Side-chain replacements in a minibinder against a GreA/GreB domain protein

The target was a transcription elongation factor GreA/GreB C-terminal domain-containing protein from Sphingomonadales.

Target sequence: MIADAPASLRPAIILADKEADTLLELAIALSDRCPDLCRMLADEVDRAKIVAKSDLPSNVTTIGSIVRFHDEGSGAVRTVEIVYPSQADIALDRVSVMSPIGAGLIGLSEGQSISWPDLQGRYRRLSIQRVTNPSKSDER

Starting minibinder sequence: SSNEYSIDEIMDMLHAIMMYLRARIDEYRKDGDDEDNKEIIKEIRKVIRFLFSIYIELAEKKKKKKND

Predicted starting complex, target first:
Amino acid sequence: MIADAPASLRPAIILADKEADTLLELAIALSDRCPDLCRMLADEVDRAKIVAKSDLPSNVTTIGSIVRFHDEGSGAVRTVEIVYPSQADIALDRVSVMSPIGAGLIGLSEGQSISWPDLQGRYRRLSIQRVTNPSKSDER
Amino acid sequence: SSNEYSIDEIMDMLHAIMMYLRARIDEYRKDGDDEDNKEIIKEIRKVIRFLFSIYIELAEKKKKKKND
Repeated sequence: MIADAPASLRPAIILADKEADTLLELAIALSDRCPDLCRMLADEVDRAKIVAKSDLPSNVTTIGSIVRFHDEGSGAVRTVEIVYPSQADIALDRVSVMSPIGAGLIGLSEGQSISWPDLQGRYRRLSIQRVTNPSKSDER
Repeated sequence: SSNEYSIDEIMDMLHAIMMYLRARIDEYRKDGDDEDNKEIIKEIRKVIRFLFSIYIELAEKKKKKKND
């Protein structure tokens, strides 16, 4: 019997086609600074479901998404906006997609989770509770 | 230098090849969203990913050799 992958496996992420290409380009550009993260993100892009931007589901984390998630390592629930590196701003909770949190969340849908390493290489589960997509910003 | 390339020169060449292939993706995408172009783009991504794995290995080797 072929069953759906269990929640503990790494389901394929969903990426818009141009974002997939930009993420790979960024992984190449930043590999000197964070080689393990860049390798892992490149692997995620390679196994991703690539769709046209118009076909990207509204509940999928993409650049500009505001994401509420649970970090099982710390036990904390956080809300961040996923941005490209040049737009990162800790004071505004704008997290680079080329950070452990941003890379771990990109392409995941509401309700999905992923086992992803922190800066020390320790794996823990990040679980998406809500995604607010960038097609129309609202107050939250 | 001699007849051989340094690790830095090889990494520069890999980077240039990866960026060239990245640009080819944009060329195929401009022709529309048909399945043939999507498949070609997918294959180009795989080549870039493969070259990137070599690039990363050379970067790590360079760091270890520098420490020796």

All structures, and all reported gains, losses and neutral effects, were computational estimates rather than measurements.

The first variant carried I56V, in helix 2 of the binder, and was predicted to bind worse than the starting design. I56 had rested against target S31 and R39, whereas the shorter valine reached only R39. Binder H15 gained a contact with target I28, but this apparently did not compensate. The starting design remained the parent, the best design so far and the basis of the next variant.

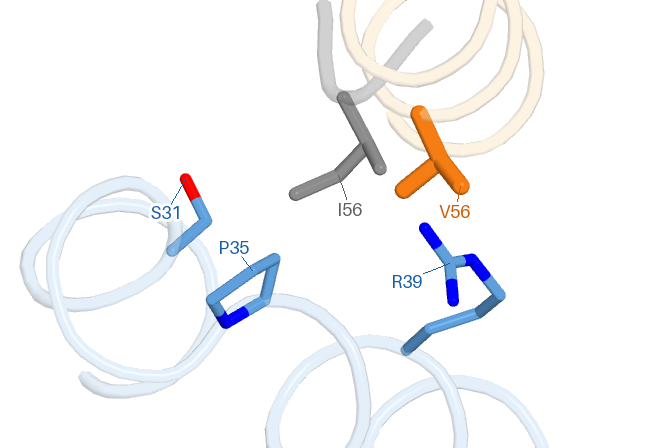
Binder I56V near target S31, P35 and R39, with the old side chain gray, the new one orange and target residues blue. Only one of the repeated predictions is pictured each time, with dashes for its possible hydrogen bonds; the discussion ignores those that don't recur across predictions.

Against the target, the R22N form was predicted to perform far worse than the parent. From helix 1, R22 had lain against target D21, hydrogen-bonded to its backbone and formed a salt bridge with target E25. With asparagine, the binder could not be placed reliably. A short, neutral amide probably lacked both the reach and the charge for this acidic patch.

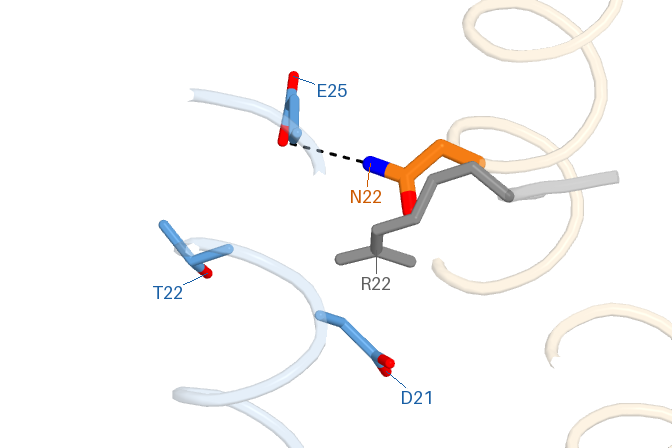
Binder R22N with target D21, T22 and E25.

The computed result for K46R, in helix 2, was essentially unaltered binding. The lysine had made no consistent contact, and the arginine only grazed target D46. Exchanging one positive side chain for another at the margin of the interface seemed to matter little, and K46 was retained.

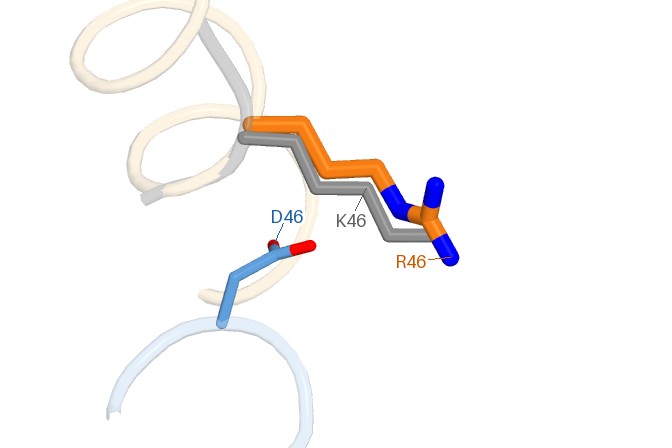
Binder K46R with target D46.

According to the structural model, M19L in helix 1 decreased binding. The methionine had lain across target E25 and I28, but leucine held no lasting contact. Although both are hydrophobic, leucine is branched and shorter, and it may have been unable to follow the same path to the target.

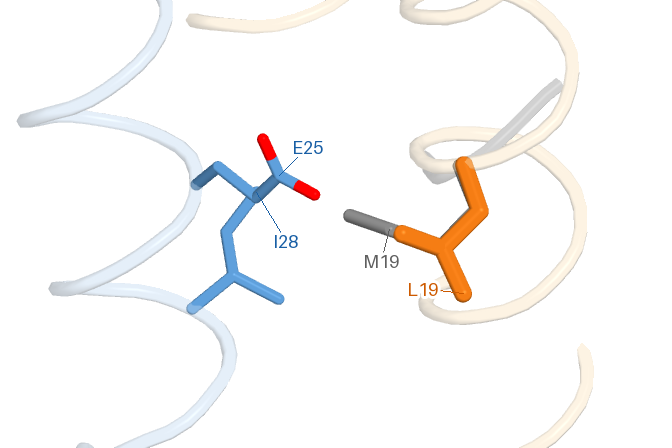
Binder M19L with target E25 and I28.

The replacement I25M, also in helix 1, was predicted to make the minibinder bind worse. I25 had sat against target D21, and methionine did not maintain that contact. Here the compact, branched residue was preferred, perhaps because it held its position better than a flexible chain.

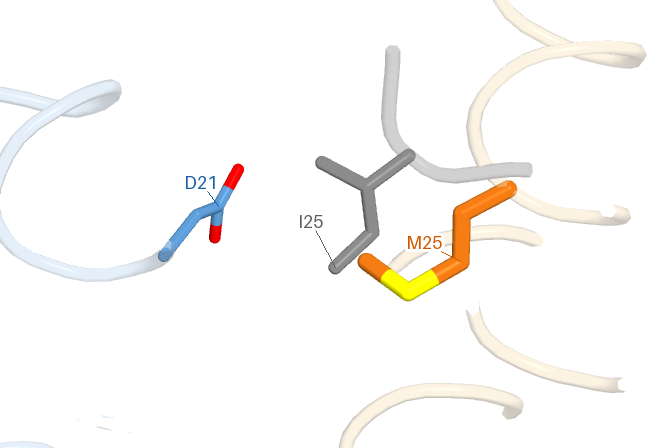
Binder I25M with target D21.

The F52Y form performed far worse than the parent in the prediction. F52, in helix 2, had been surrounded by target A27, I28, S31, C38 and A42, and the tyrosine variant gave no dependable binding arrangement. The added hydroxyl probably found neither room nor a good hydrogen-bonding partner in this largely nonpolar pocket.

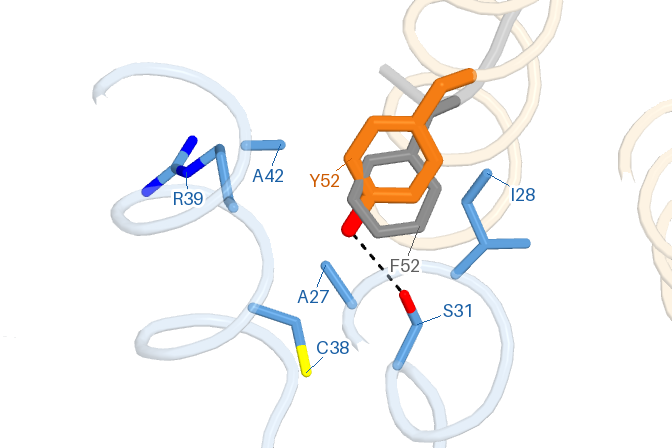
Binder F52Y with target A27, I28, S31, C38, R39 and A42.

Much weaker binding was computed for M18V. From helix 1, M18 had leaned on target I28, and with valine the placement of the binder became uncertain. Lost hydrophobic reach was a plausible cause, although valine is also less favorable in a helix.

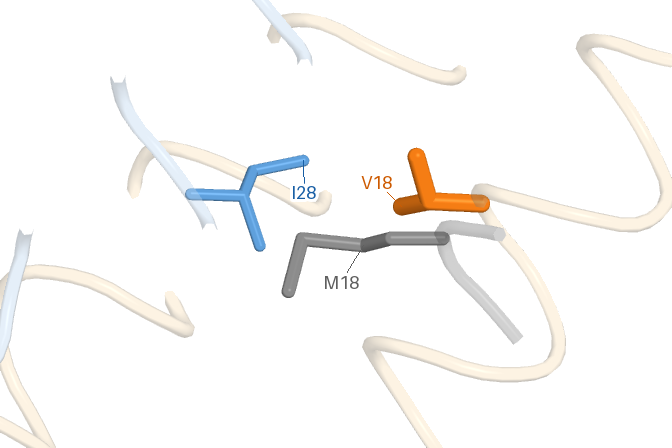
Binder M18V with target I28.

In the model, I7L left binding about the same. This position lay early in helix 1, and neither side chain engaged the target consistently, so a neutral result was unsurprising. The starting design was still the parent.

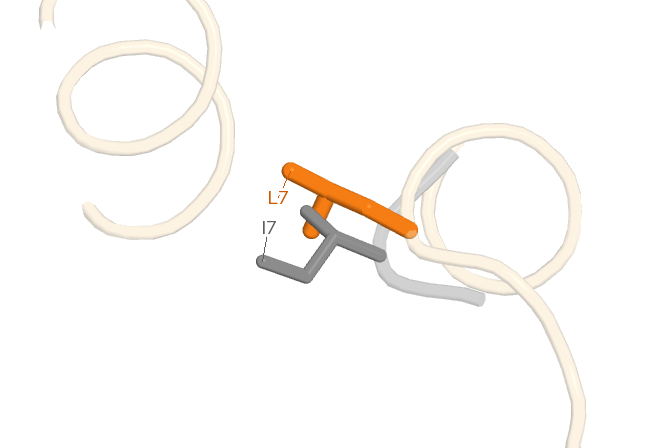
Binder I7L, with no target residue near enough to be drawn.

R29Y, in helix 1, was predicted to make the minibinder bind better. The arginine had formed salt bridges with target D17 and D21 and touched target K18. Tyrosine lay against all of these residues and hydrogen-bonded to D21. Its ring may have covered the patch more closely while removing a positive charge from beside K18, which would explain why losing salt bridges was affordable. This variant became the parent.

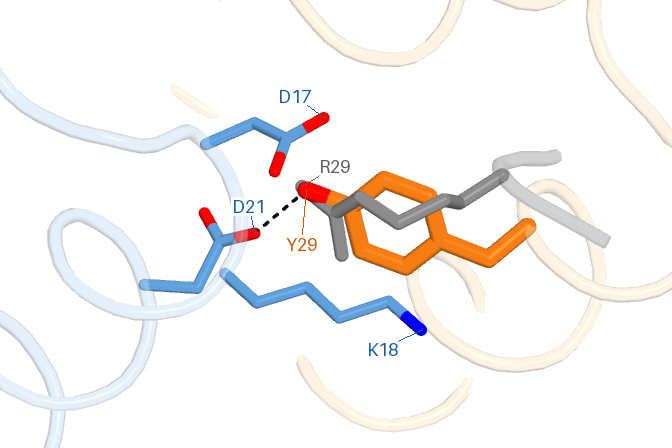
Binder R29Y with target D17, K18 and D21.

The M19Y form was expected to perform worse than the new parent. In that parent, M19 contacted target I28, whereas tyrosine lost this contact and only brushed target E25. Together with the leucine result, this suggested that the site favored the slender, flexible methionine over either a branched chain or a ring.

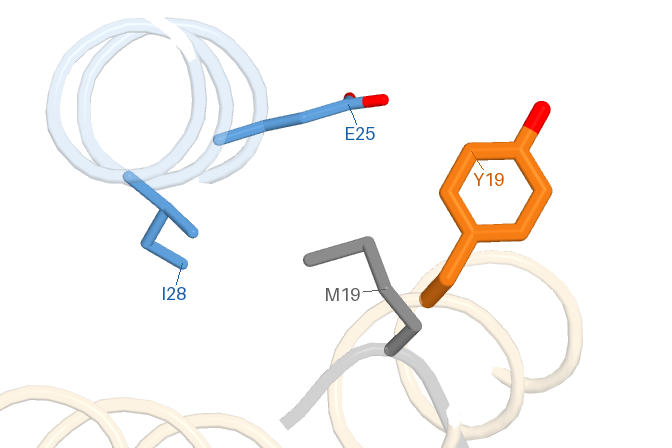
Binder M19Y with target E25 and I28.

For F52L, the computation gave much tighter binding. Of the target pocket that had enclosed the phenylalanine, leucine contacted only A27, but its neighbors in helix 2 readjusted. Binder R45 gained a contact with target L24, and binder I48 moved from target L24 to I28. Binder R49 settled against target D43 and lost a salt bridge with target D46.

The contacts alone did not explain so large a gain. One inference, consistent with the tyrosine result, was that the pocket was tight for an aromatic ring and that a smaller hydrophobic residue let the helix seat better. F52L was carried forward with R29Y as the parent.

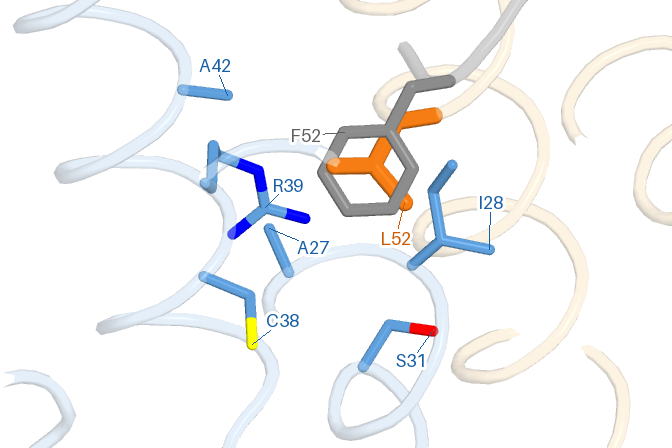
Binder F52L with target A27, I28, S31, C38, R39 and A42.

According to the model, I56M greatly decreased binding. I56 had contacted target S31, P35 and R39, and methionine exchanged P35 for target C38. Binder R49 also lost its packing against target A42 and D43. Although binder E60 no longer lay near the like charge of target D36, that relief was evidently insufficient. The longer side chain may have pushed toward C38 and unsettled helix 2.

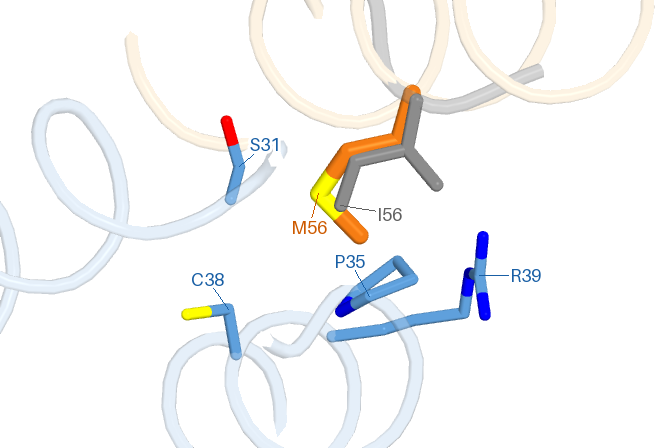
Binder I56M with target S31, P35, C38 and R39.

I56L made no appreciable difference to predicted binding. Leucine preserved the contacts with target S31, P35 and R39. Binder R49 lost its packing against target D43, while binder E60 was no longer close to target D36. The position thus appeared to favor a branched side chain of this size, since valine in the earlier parent and methionine in this one had both fared worse. I56 was kept.

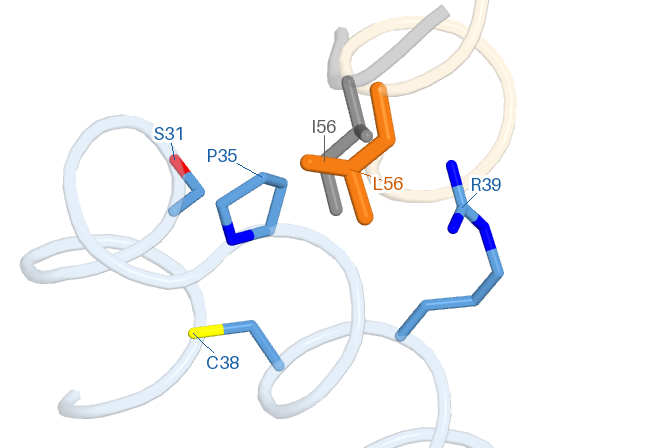
Binder I56L with target S31, P35, C38 and R39.

The H15Y form was predicted to perform on a par with the parent. Histidine and tyrosine at this helix 1 position both rested on target I28. Either ring seemed adequate for that contact, and the replacement was not adopted.

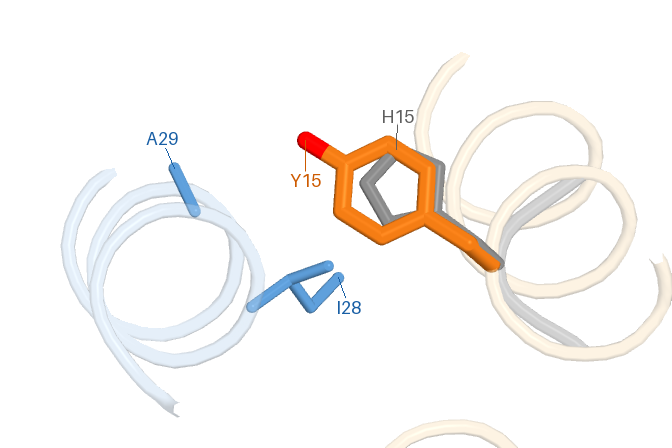
Binder H15Y with target I28 and A29.

Computed binding was also little changed for A59H, in helix 2. Alanine had scarcely reached target D32, whereas histidine lay against it. Added contact with a polar residue at the rim evidently brought no net benefit, so the parent stood.

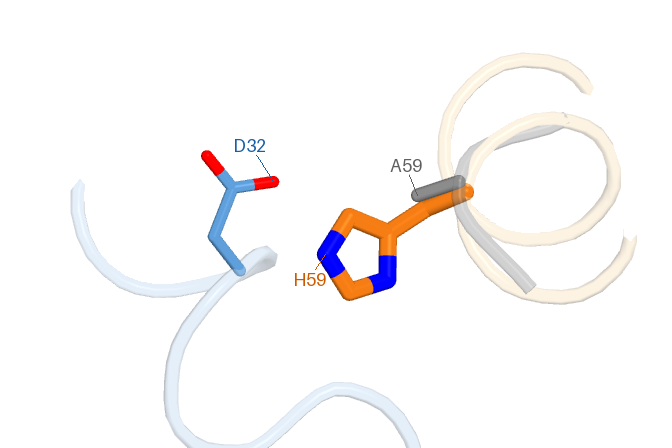
Binder A59H with target D32.

The structural model indicated that E57Y left binding largely unaffected. The glutamate in helix 2 had only skimmed target R39, and tyrosine made no persistent contact. There was probably little interaction to lose, and E57 remained.

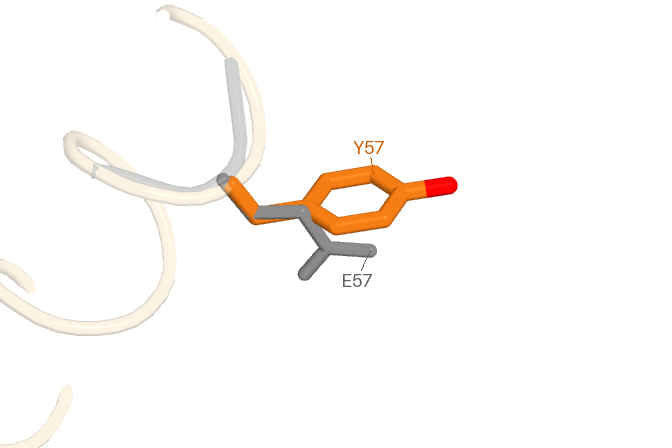
Binder E57Y, with no target residue near enough to be drawn.

R45Q was predicted to make the minibinder bind far worse. From helix 2, R45 had formed a salt bridge with target D21 while lying against target L24 and I50. The glutamine variant yielded no trustworthy model of the complex. Arginine probably served both through its charged tip and through its long stem, and the shorter, neutral glutamine could not match that combination.

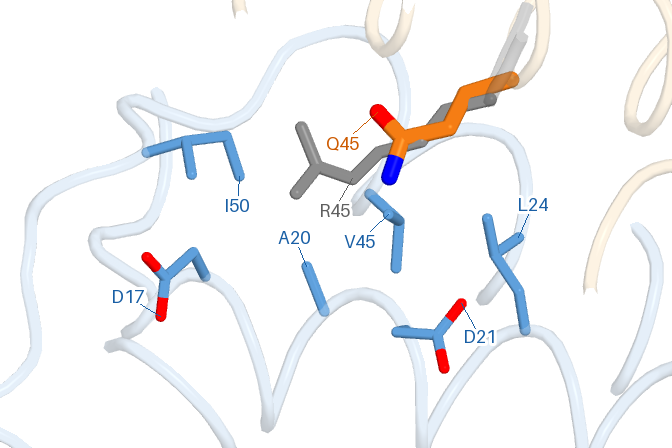
Binder R45Q with target D17, A20, D21, L24, V45 and I50.

Against the target, the E60K form was modelled as roughly equal to the parent. In helix 2, E60 had paired with target R39 while lying near the like charge of target D36. Lysine reversed the arrangement, pairing with D36 and approaching R39. Attraction came with repulsion in either case, which probably explained the tie, and E60 was retained.

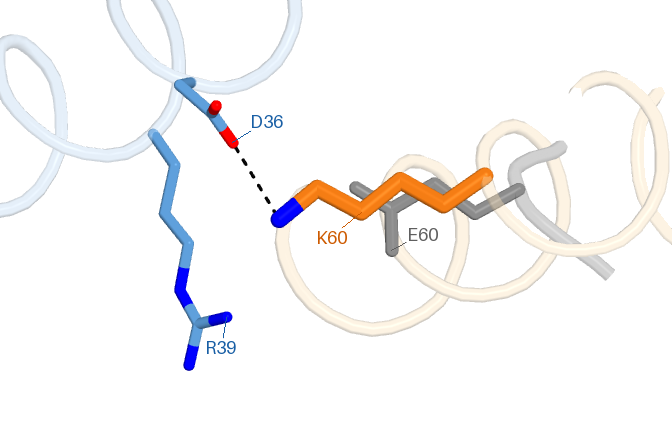
Binder E60K with target D36 and R39.

The best design overall was R29Y/F52L. It was predicted to bind far better than the starting minibinder, and its interface was modelled with confidence.

Final sequence: SSNEYSIDEIMDMLHAIMMYLRARIDEYYKDGDDEDNKEIIKEIRKVIRFLLSIYIELAEKKKKKKND

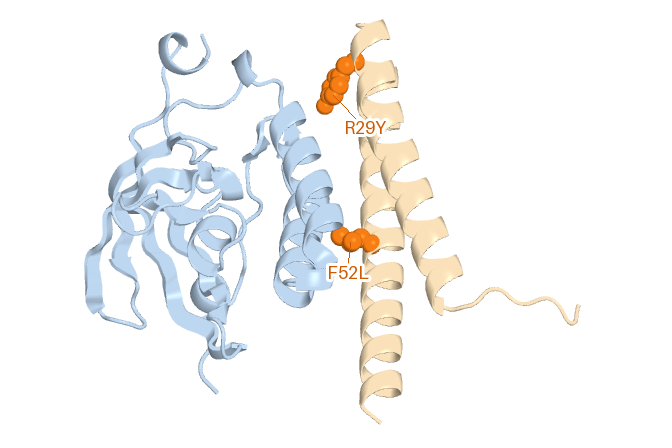
The final complex, with the target pale blue, the binder pale orange and the replaced side chains Y29 and L52 as orange spheres.

Taken together, the predictions favored a binder that met the acidic patch around target D21 with long, positive side chains at positions 22 and 45, supported by isoleucine at 25 and tyrosine at 29. Around target A27 and I28, they favored hydrophobic binder residues of particular shapes: methionine at 18 and 19, and leucine rather than an aromatic ring at 52. Binder position 56 suited isoleucine or leucine against target S31, P35 and R39. Binder I48, R49 and Y55 also lay in the final interface, with R49 salt-bridged to target D43 and Y55 hydrogen-bonded to target D32, but they were never varied.

The predictions most strongly disfavored shorter, neutral amides in place of binder R22 or R45, valine at 18, tyrosine at 52 and methionine at 56. They also disfavored leucine or tyrosine at 19, methionine at 25 and valine at 56, while the replacements tried at 7, 15, 46, 57, 59 and 60 made little difference. Predicted binding to this target depended more on the fit and charge of the central side chains than on simply adding contacts.